# Mutating a minibinder against a putative type III secreted effector

The target is a putative type III secreted effector protein from Enterobacterales.

Target sequence: MLEILETLPLIAIISVTPESNTVRFKLDDILGMAKDYNHSACIGLSLLDKNGIPDKALQHITLLLASREETKDYALQLHEERWWLWLRCNAESKTEELSILLEQLLALSRYIISQVSVITSLDRQAIGKVVI

Starting binder sequence: NKDFYYDLNGEPQEEPLLDFSDEEVDEAFQKAKKIFAPNGDLEELIKILERRIEITKEYNKEMPGIYPLQLKVLRNLLEKAKSQ

All structures and outcomes here are computed predictions, untested by experiment.

## Trial 1: Arg52Ile and Val73Tyr

Would the binder bind better or worse after Arg52Ile and Val73Tyr?

Result: Far worse, by prediction, so the starting design stays. Binder Arg52 originally forms a salt bridge with target Glu69 and a hydrogen bond to the Ala66 backbone, while binder Val73 rests on target Thr62. Isoleucine cannot make those bonds and tyrosine adds bulk, but the variant has no reliable placement and neither mutation can be singled out.

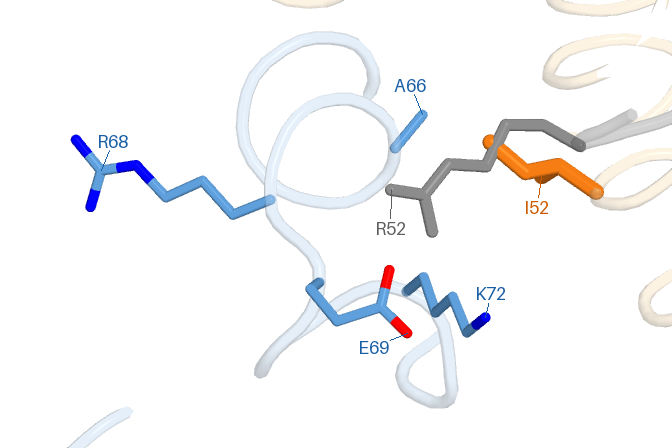
Arg52Ile, with the old side chain gray, the new one orange, and target Ala66, Arg68, Glu69 and Lys72 blue. Here and below, any dashes link polar atoms that lie close in one sampled model; the discussion ignores those that don't recur across predictions.

## Trial 2: Arg52Trp and Glu62Thr

Is Arg52Trp with Glu62Thr a gain, a loss or neutral for binding?

Result: A large predicted loss. Binder Glu62 normally hydrogen-bonds to target His39 and Ser40, which the shorter threonine may not reach. Tryptophan also removes the charge of binder Arg52. With no dependable bound structure, both explanations remain inferences.

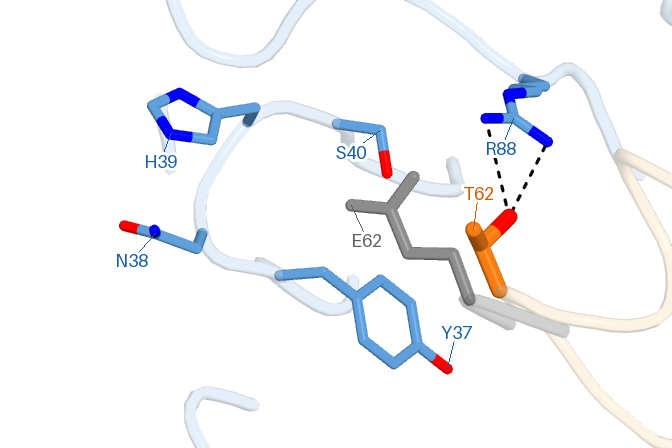
Glu62Thr beside target Tyr37, Asn38, His39, Ser40 and Arg88.

## Trial 3: Leu8Ser and Ile66Trp

Do Leu8Ser and Ile66Trp weaken binding?

Result: Yes, predicted binding is far weaker. Both original side chains lie against target Trp86. Ser8 loses that contact and another with target His79, while Trp66 still meets target Cys42 and Trp86, and the binder shifts. Lost nonpolar packing, added bulk or both may be responsible.

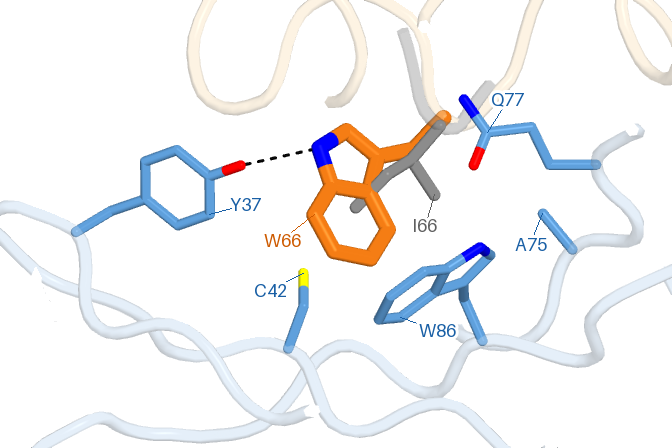
Ile66Trp beside target Tyr37, Cys42, Ala75, Gln77 and Trp86.

## Trial 4: Glu27Lys and Ala28Gly

Do Glu27Lys and Ala28Gly reduce the binder's hold on the target?

Result: No, the predicted hold is firmer, and both carry forward in the best design so far. Binder position 27 has no lasting contact before or after, and position 28 only grazes the target near Leu63. Elsewhere, binder Leu18 gains contacts with target Asp55 and Gln59, and the binder's Ser21 backbone hydrogen-bonds to that glutamine. The benefit may be indirect and cannot be assigned to either mutation.

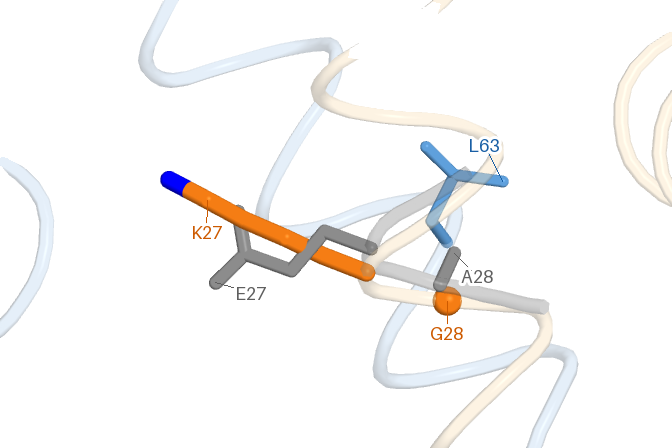
Ala28Gly and Glu27Lys with target Leu63, the old binder overlaid on the new pose.

## Trial 5: Val73Ala

Would binding be better or worse after Val73Ala?

Result: Far better, by prediction, and Ala73 joins the best design so far. Valine touches Thr62, Leu63 and Ala66 on a target helix, whereas alanine touches only Thr62. Binder Phe20 now also reaches target Thr62, and binder Glu24 meets target Lys56. A smaller side chain on the binder's third helix may let neighboring surfaces fit more closely.

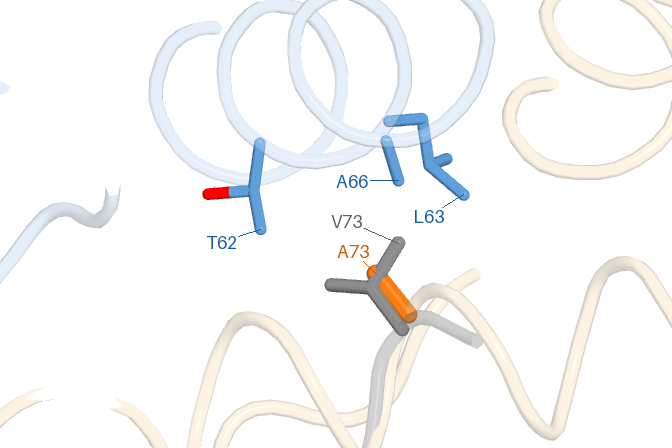
Val73Ala beside target Thr62, Leu63 and Ala66.

## Trial 6: Glu62Gln and Tyr67Lys

Does Glu62Gln with Tyr67Lys count as a gain, a loss or neutral?

Result: A large loss in predicted binding, with no reliable placement. Glutamine removes the charge with which binder Glu62 faces the target backbone from Asn38 to Ser40. Lysine removes a ring that lies against target Asp73, Ala75 and Arg88, along with its hydrogen-bonding hydroxyl. Either change could matter.

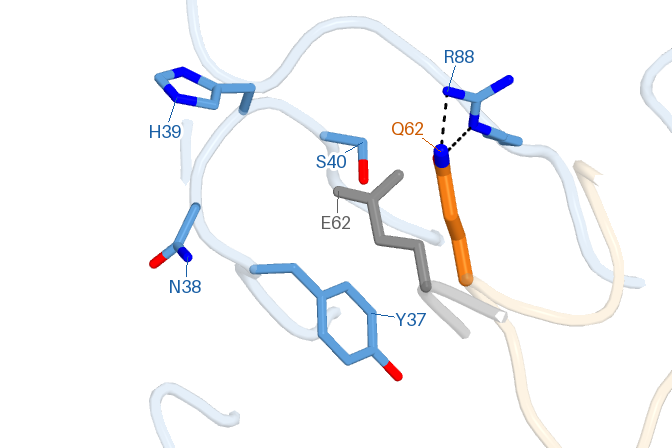
Glu62Gln beside target Tyr37, Asn38, His39, Ser40 and Arg88.

## Trial 7: Leu18Val

Does Leu18Val weaken binding?

Result: No, predicted binding looks about the same, and leucine stays. In this binder loop, leucine touches target Asp55, Leu58 and Gln59, while valine keeps only Leu58. That nonpolar contact may be enough.

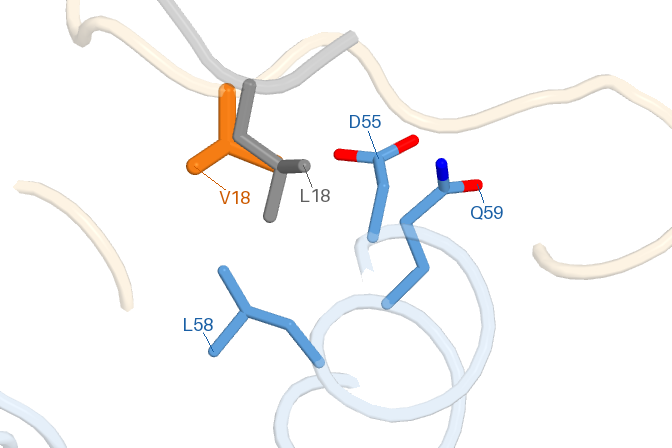
Leu18Val beside target Asp55, Leu58 and Gln59.

## Trial 8: Tyr59Gln and Gly65Gln

Do Tyr59Gln and Gly65Gln loosen the binder's hold?

Result: Yes, the predicted hold is reduced. Binder Gln59 still meets target Arg88 but loses tyrosine's hydrogen bond to Asp73. Binder position 65 loses its backbone bond to target Gln77, and binder Glu62 loses some contact with target His39 and Ser40. The pair seems to disturb a shared polar network.

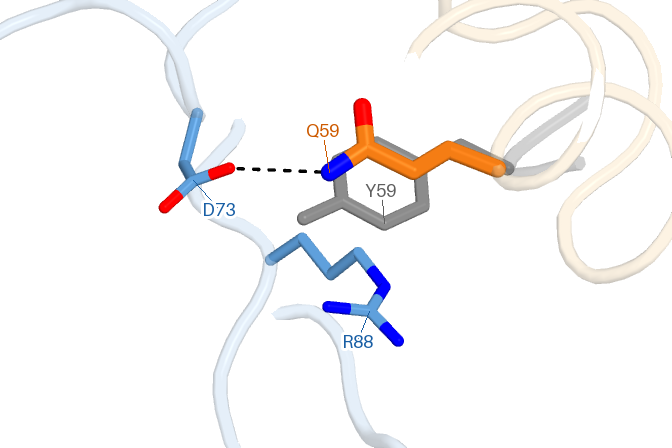
Tyr59Gln beside target Asp73 and Arg88.

## Trial 9: Ala32Glu

Would the binder fare better or worse with Ala32Glu?

Result: Worse, according to the prediction. Both side chains touch target Ser67 from the binder's first helix, but binder Leu77 loses contact with target Ala66. A longer, charged side chain may fit poorly where the helices meet.

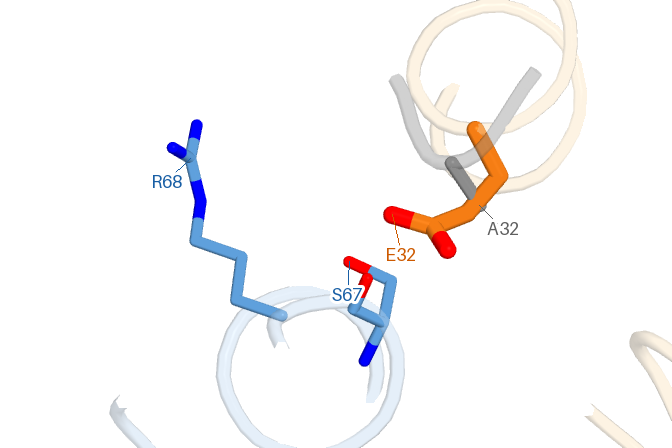
Ala32Glu beside target Ser67 and Arg68.

## Trial 10: Tyr59Glu

Is Tyr59Glu a gain, a loss or neutral for binding?

Result: A predicted loss. Glutamate still touches target Arg88 but hydrogen-bonds to Ser40 instead of Asp73. Binder Tyr67 also loses its bonds to the target backbone. As with glutamine in trial 8, the replacement seems unable to supply tyrosine's reach toward target Asp73.

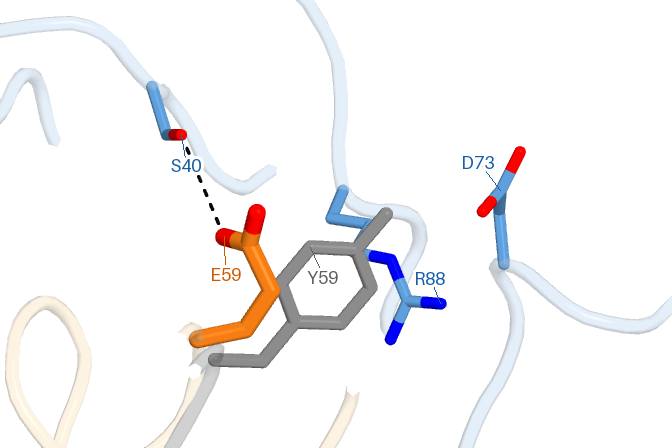
Tyr59Glu beside target Ser40, Asp73 and Arg88.

## Trial 11: Val25Phe and Glu62Asn

Do Val25Phe and Glu62Asn weaken binding?

Result: Yes, predicted binding falls sharply. Phe25 rests on target Leu63, which valine only brushes. Asn62 loses glutamate's hydrogen bonds to target Asn38, His39 and Ser40. Those bonds are a plausible cause, but binder Leu18, Phe20 and Ser21 also lose contacts, so the bulky phenylalanine may contribute.

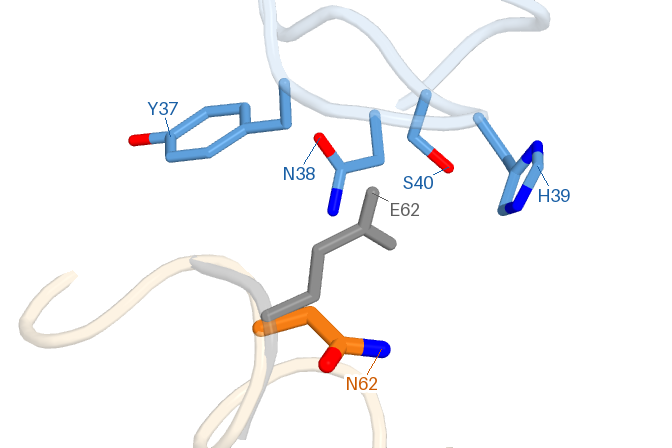
Glu62Asn beside target Tyr37, Asn38, His39 and Ser40.

## Trial 12: Lys31Glu and Pro68Ala

Do Lys31Glu and Pro68Ala reduce how well the binder holds on?

Result: No, the predicted hold is about the same, and the pair is not kept. Glu31 retains lysine's contact with target Leu64 and adds a salt bridge to target Arg68. Binder position 68 has no stable contact either way, but nearby Gly65 loses its bond to target Gln77. The effects may cancel.

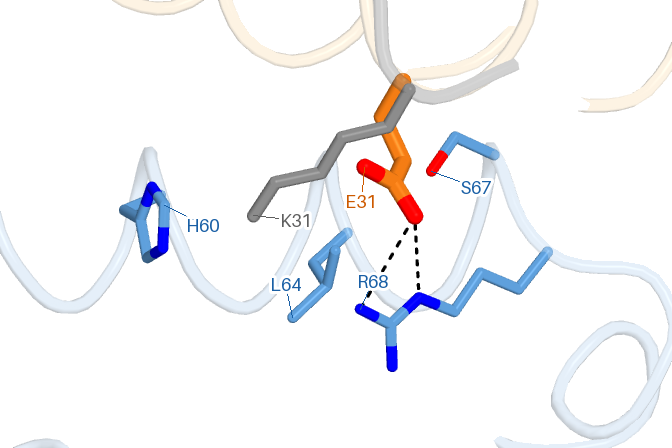
Lys31Glu beside target His60, Leu64, Ser67 and Arg68.

## Trial 13: Ala73Gln

Would binding be better or worse after Ala73Gln?

Result: Far worse, as modelled. Glutamine still touches target Thr62, but the binder moves, and its Leu18, Asp19 and Phe20 lose contact with target Gln59. Together with trial 5, this suggests there is little room at binder position 73.

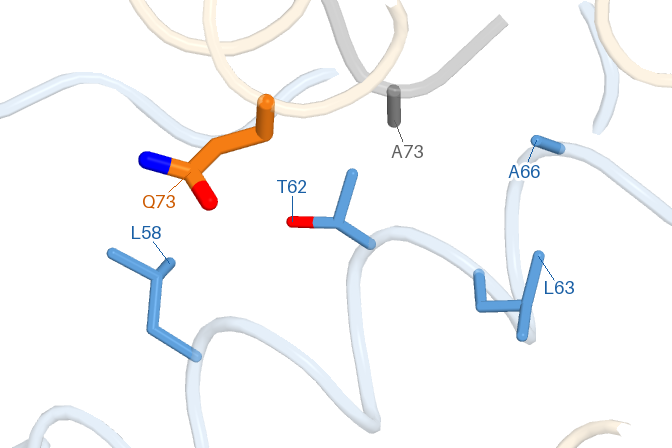
Ala73Gln beside target Leu58, Thr62, Leu63 and Ala66.

## Trial 14: Pro64Val and Gly65Thr

Is Pro64Val with Gly65Thr a gain, a loss or neutral?

Result: A loss in predicted binding. Binder position 64 only skims the target before and after, and Thr65 keeps the backbone bond to target Gln77. However, binder Tyr59 loses packing against target Asp73, as does binder Glu62 against target His39 and Ser40. Proline and glycine have unusual backbone preferences, so replacing them may reshape this loop.

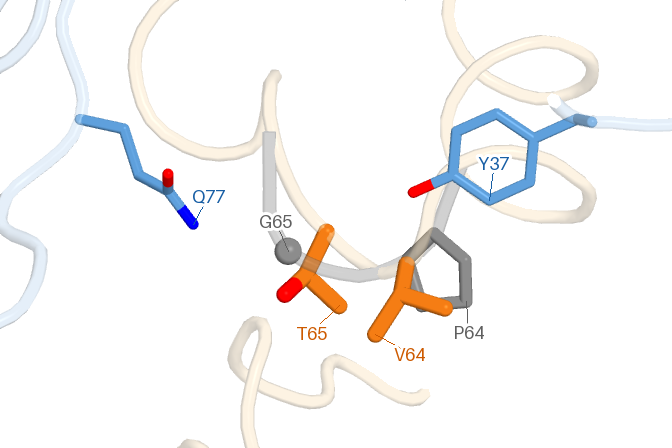
Gly65Thr and Pro64Val beside target Tyr37 and Gln77.

## Trial 15: Arg52Val

Does Arg52Val weaken binding?

Result: Yes, predicted binding is much weaker. Valine touches target Lys72 but loses arginine's salt bridge to Glu69 and hydrogen bond to the Ala66 backbone. This lone mutation suggests that arginine's reach and charge matter, consistent with trials 1 and 2.

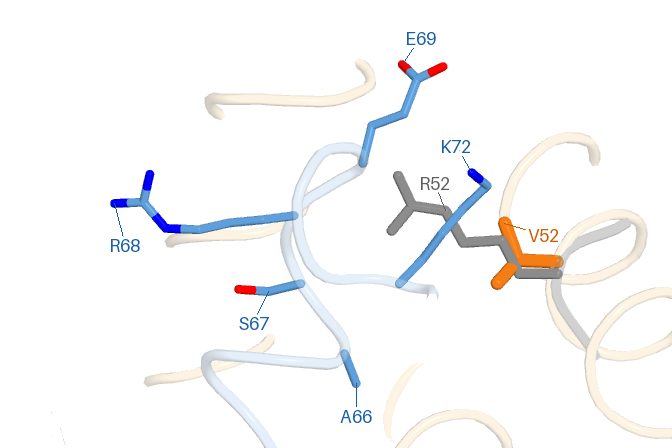
Arg52Val beside target Ala66, Ser67, Arg68, Glu69 and Lys72.

## Trial 16: Lys31Glu

Does Lys31Glu alone reduce the binder's hold?

Result: No, the predicted hold becomes firmer, and Glu31 joins the best design so far. It keeps the contact with target Leu64 and forms a salt bridge with target Arg68, probably a better charge match than lysine. Binder Tyr5 also gains contacts with target Leu78 and Trp83. The bond from binder Gly65 survives here, and the comparison suggests that Pro68Ala offsets the benefit in trial 12.

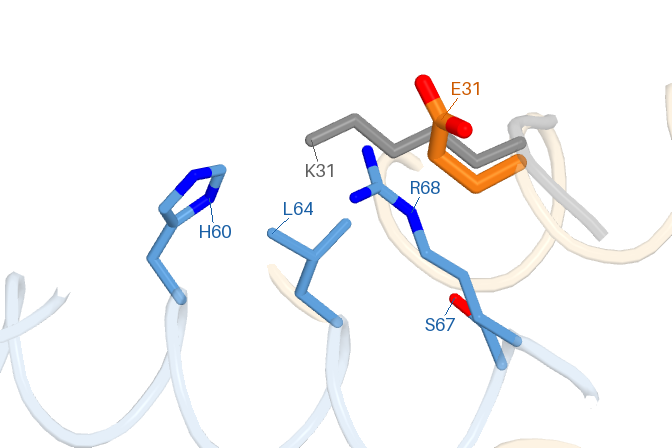
Lys31Glu beside target His60, Leu64, Ser67 and Arg68.

## What this target wants from a binder

The best design overall carries Glu27Lys, Ala28Gly, Lys31Glu and Val73Ala, and is predicted to bind far better than the start.

Final binder sequence: NKDFYYDLNGEPQEEPLLDFSDEEVDKGFQEAKKIFAPNGDLEELIKILERRIEITKEYNKEMPGIYPLQLKALRNLLEKAKSQ

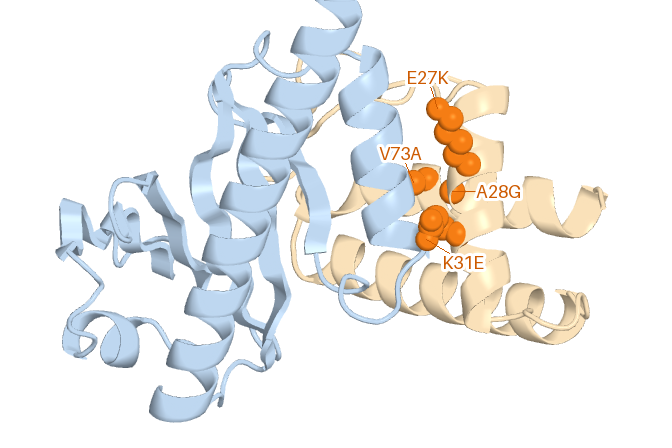
The final complex, with the target pale blue, the binder pale orange and side chains that differ from the start as orange spheres.

Along the target helix bearing Thr62 and Ser67, the predictions favor small side chains, with alanine at binder positions 32 and 73. Just beyond it they favor complementary charges: binder Glu31 for target Arg68, and binder Arg52 for target Glu69. Binder Lys27 and Gly28 are supported only as a pair.

They also favor binder Tyr59 against target Asp73 and, on evidence from paired mutations, binder Tyr67 beside it and Glu62 facing target Asn38 to Ser40. Nonpolar side chains appear to suit binder Leu8 and Ile66, which cover target Trp86, while binder position 18 accepts leucine or valine against target Leu58.

The predictions argue against enlarging binder positions 32 and 73 or giving up the polar bonds of Arg52, Tyr59 and Glu62. More tentatively, they favor keeping binder Pro64, Gly65 and Pro68, which may hold the neighboring contacts in place.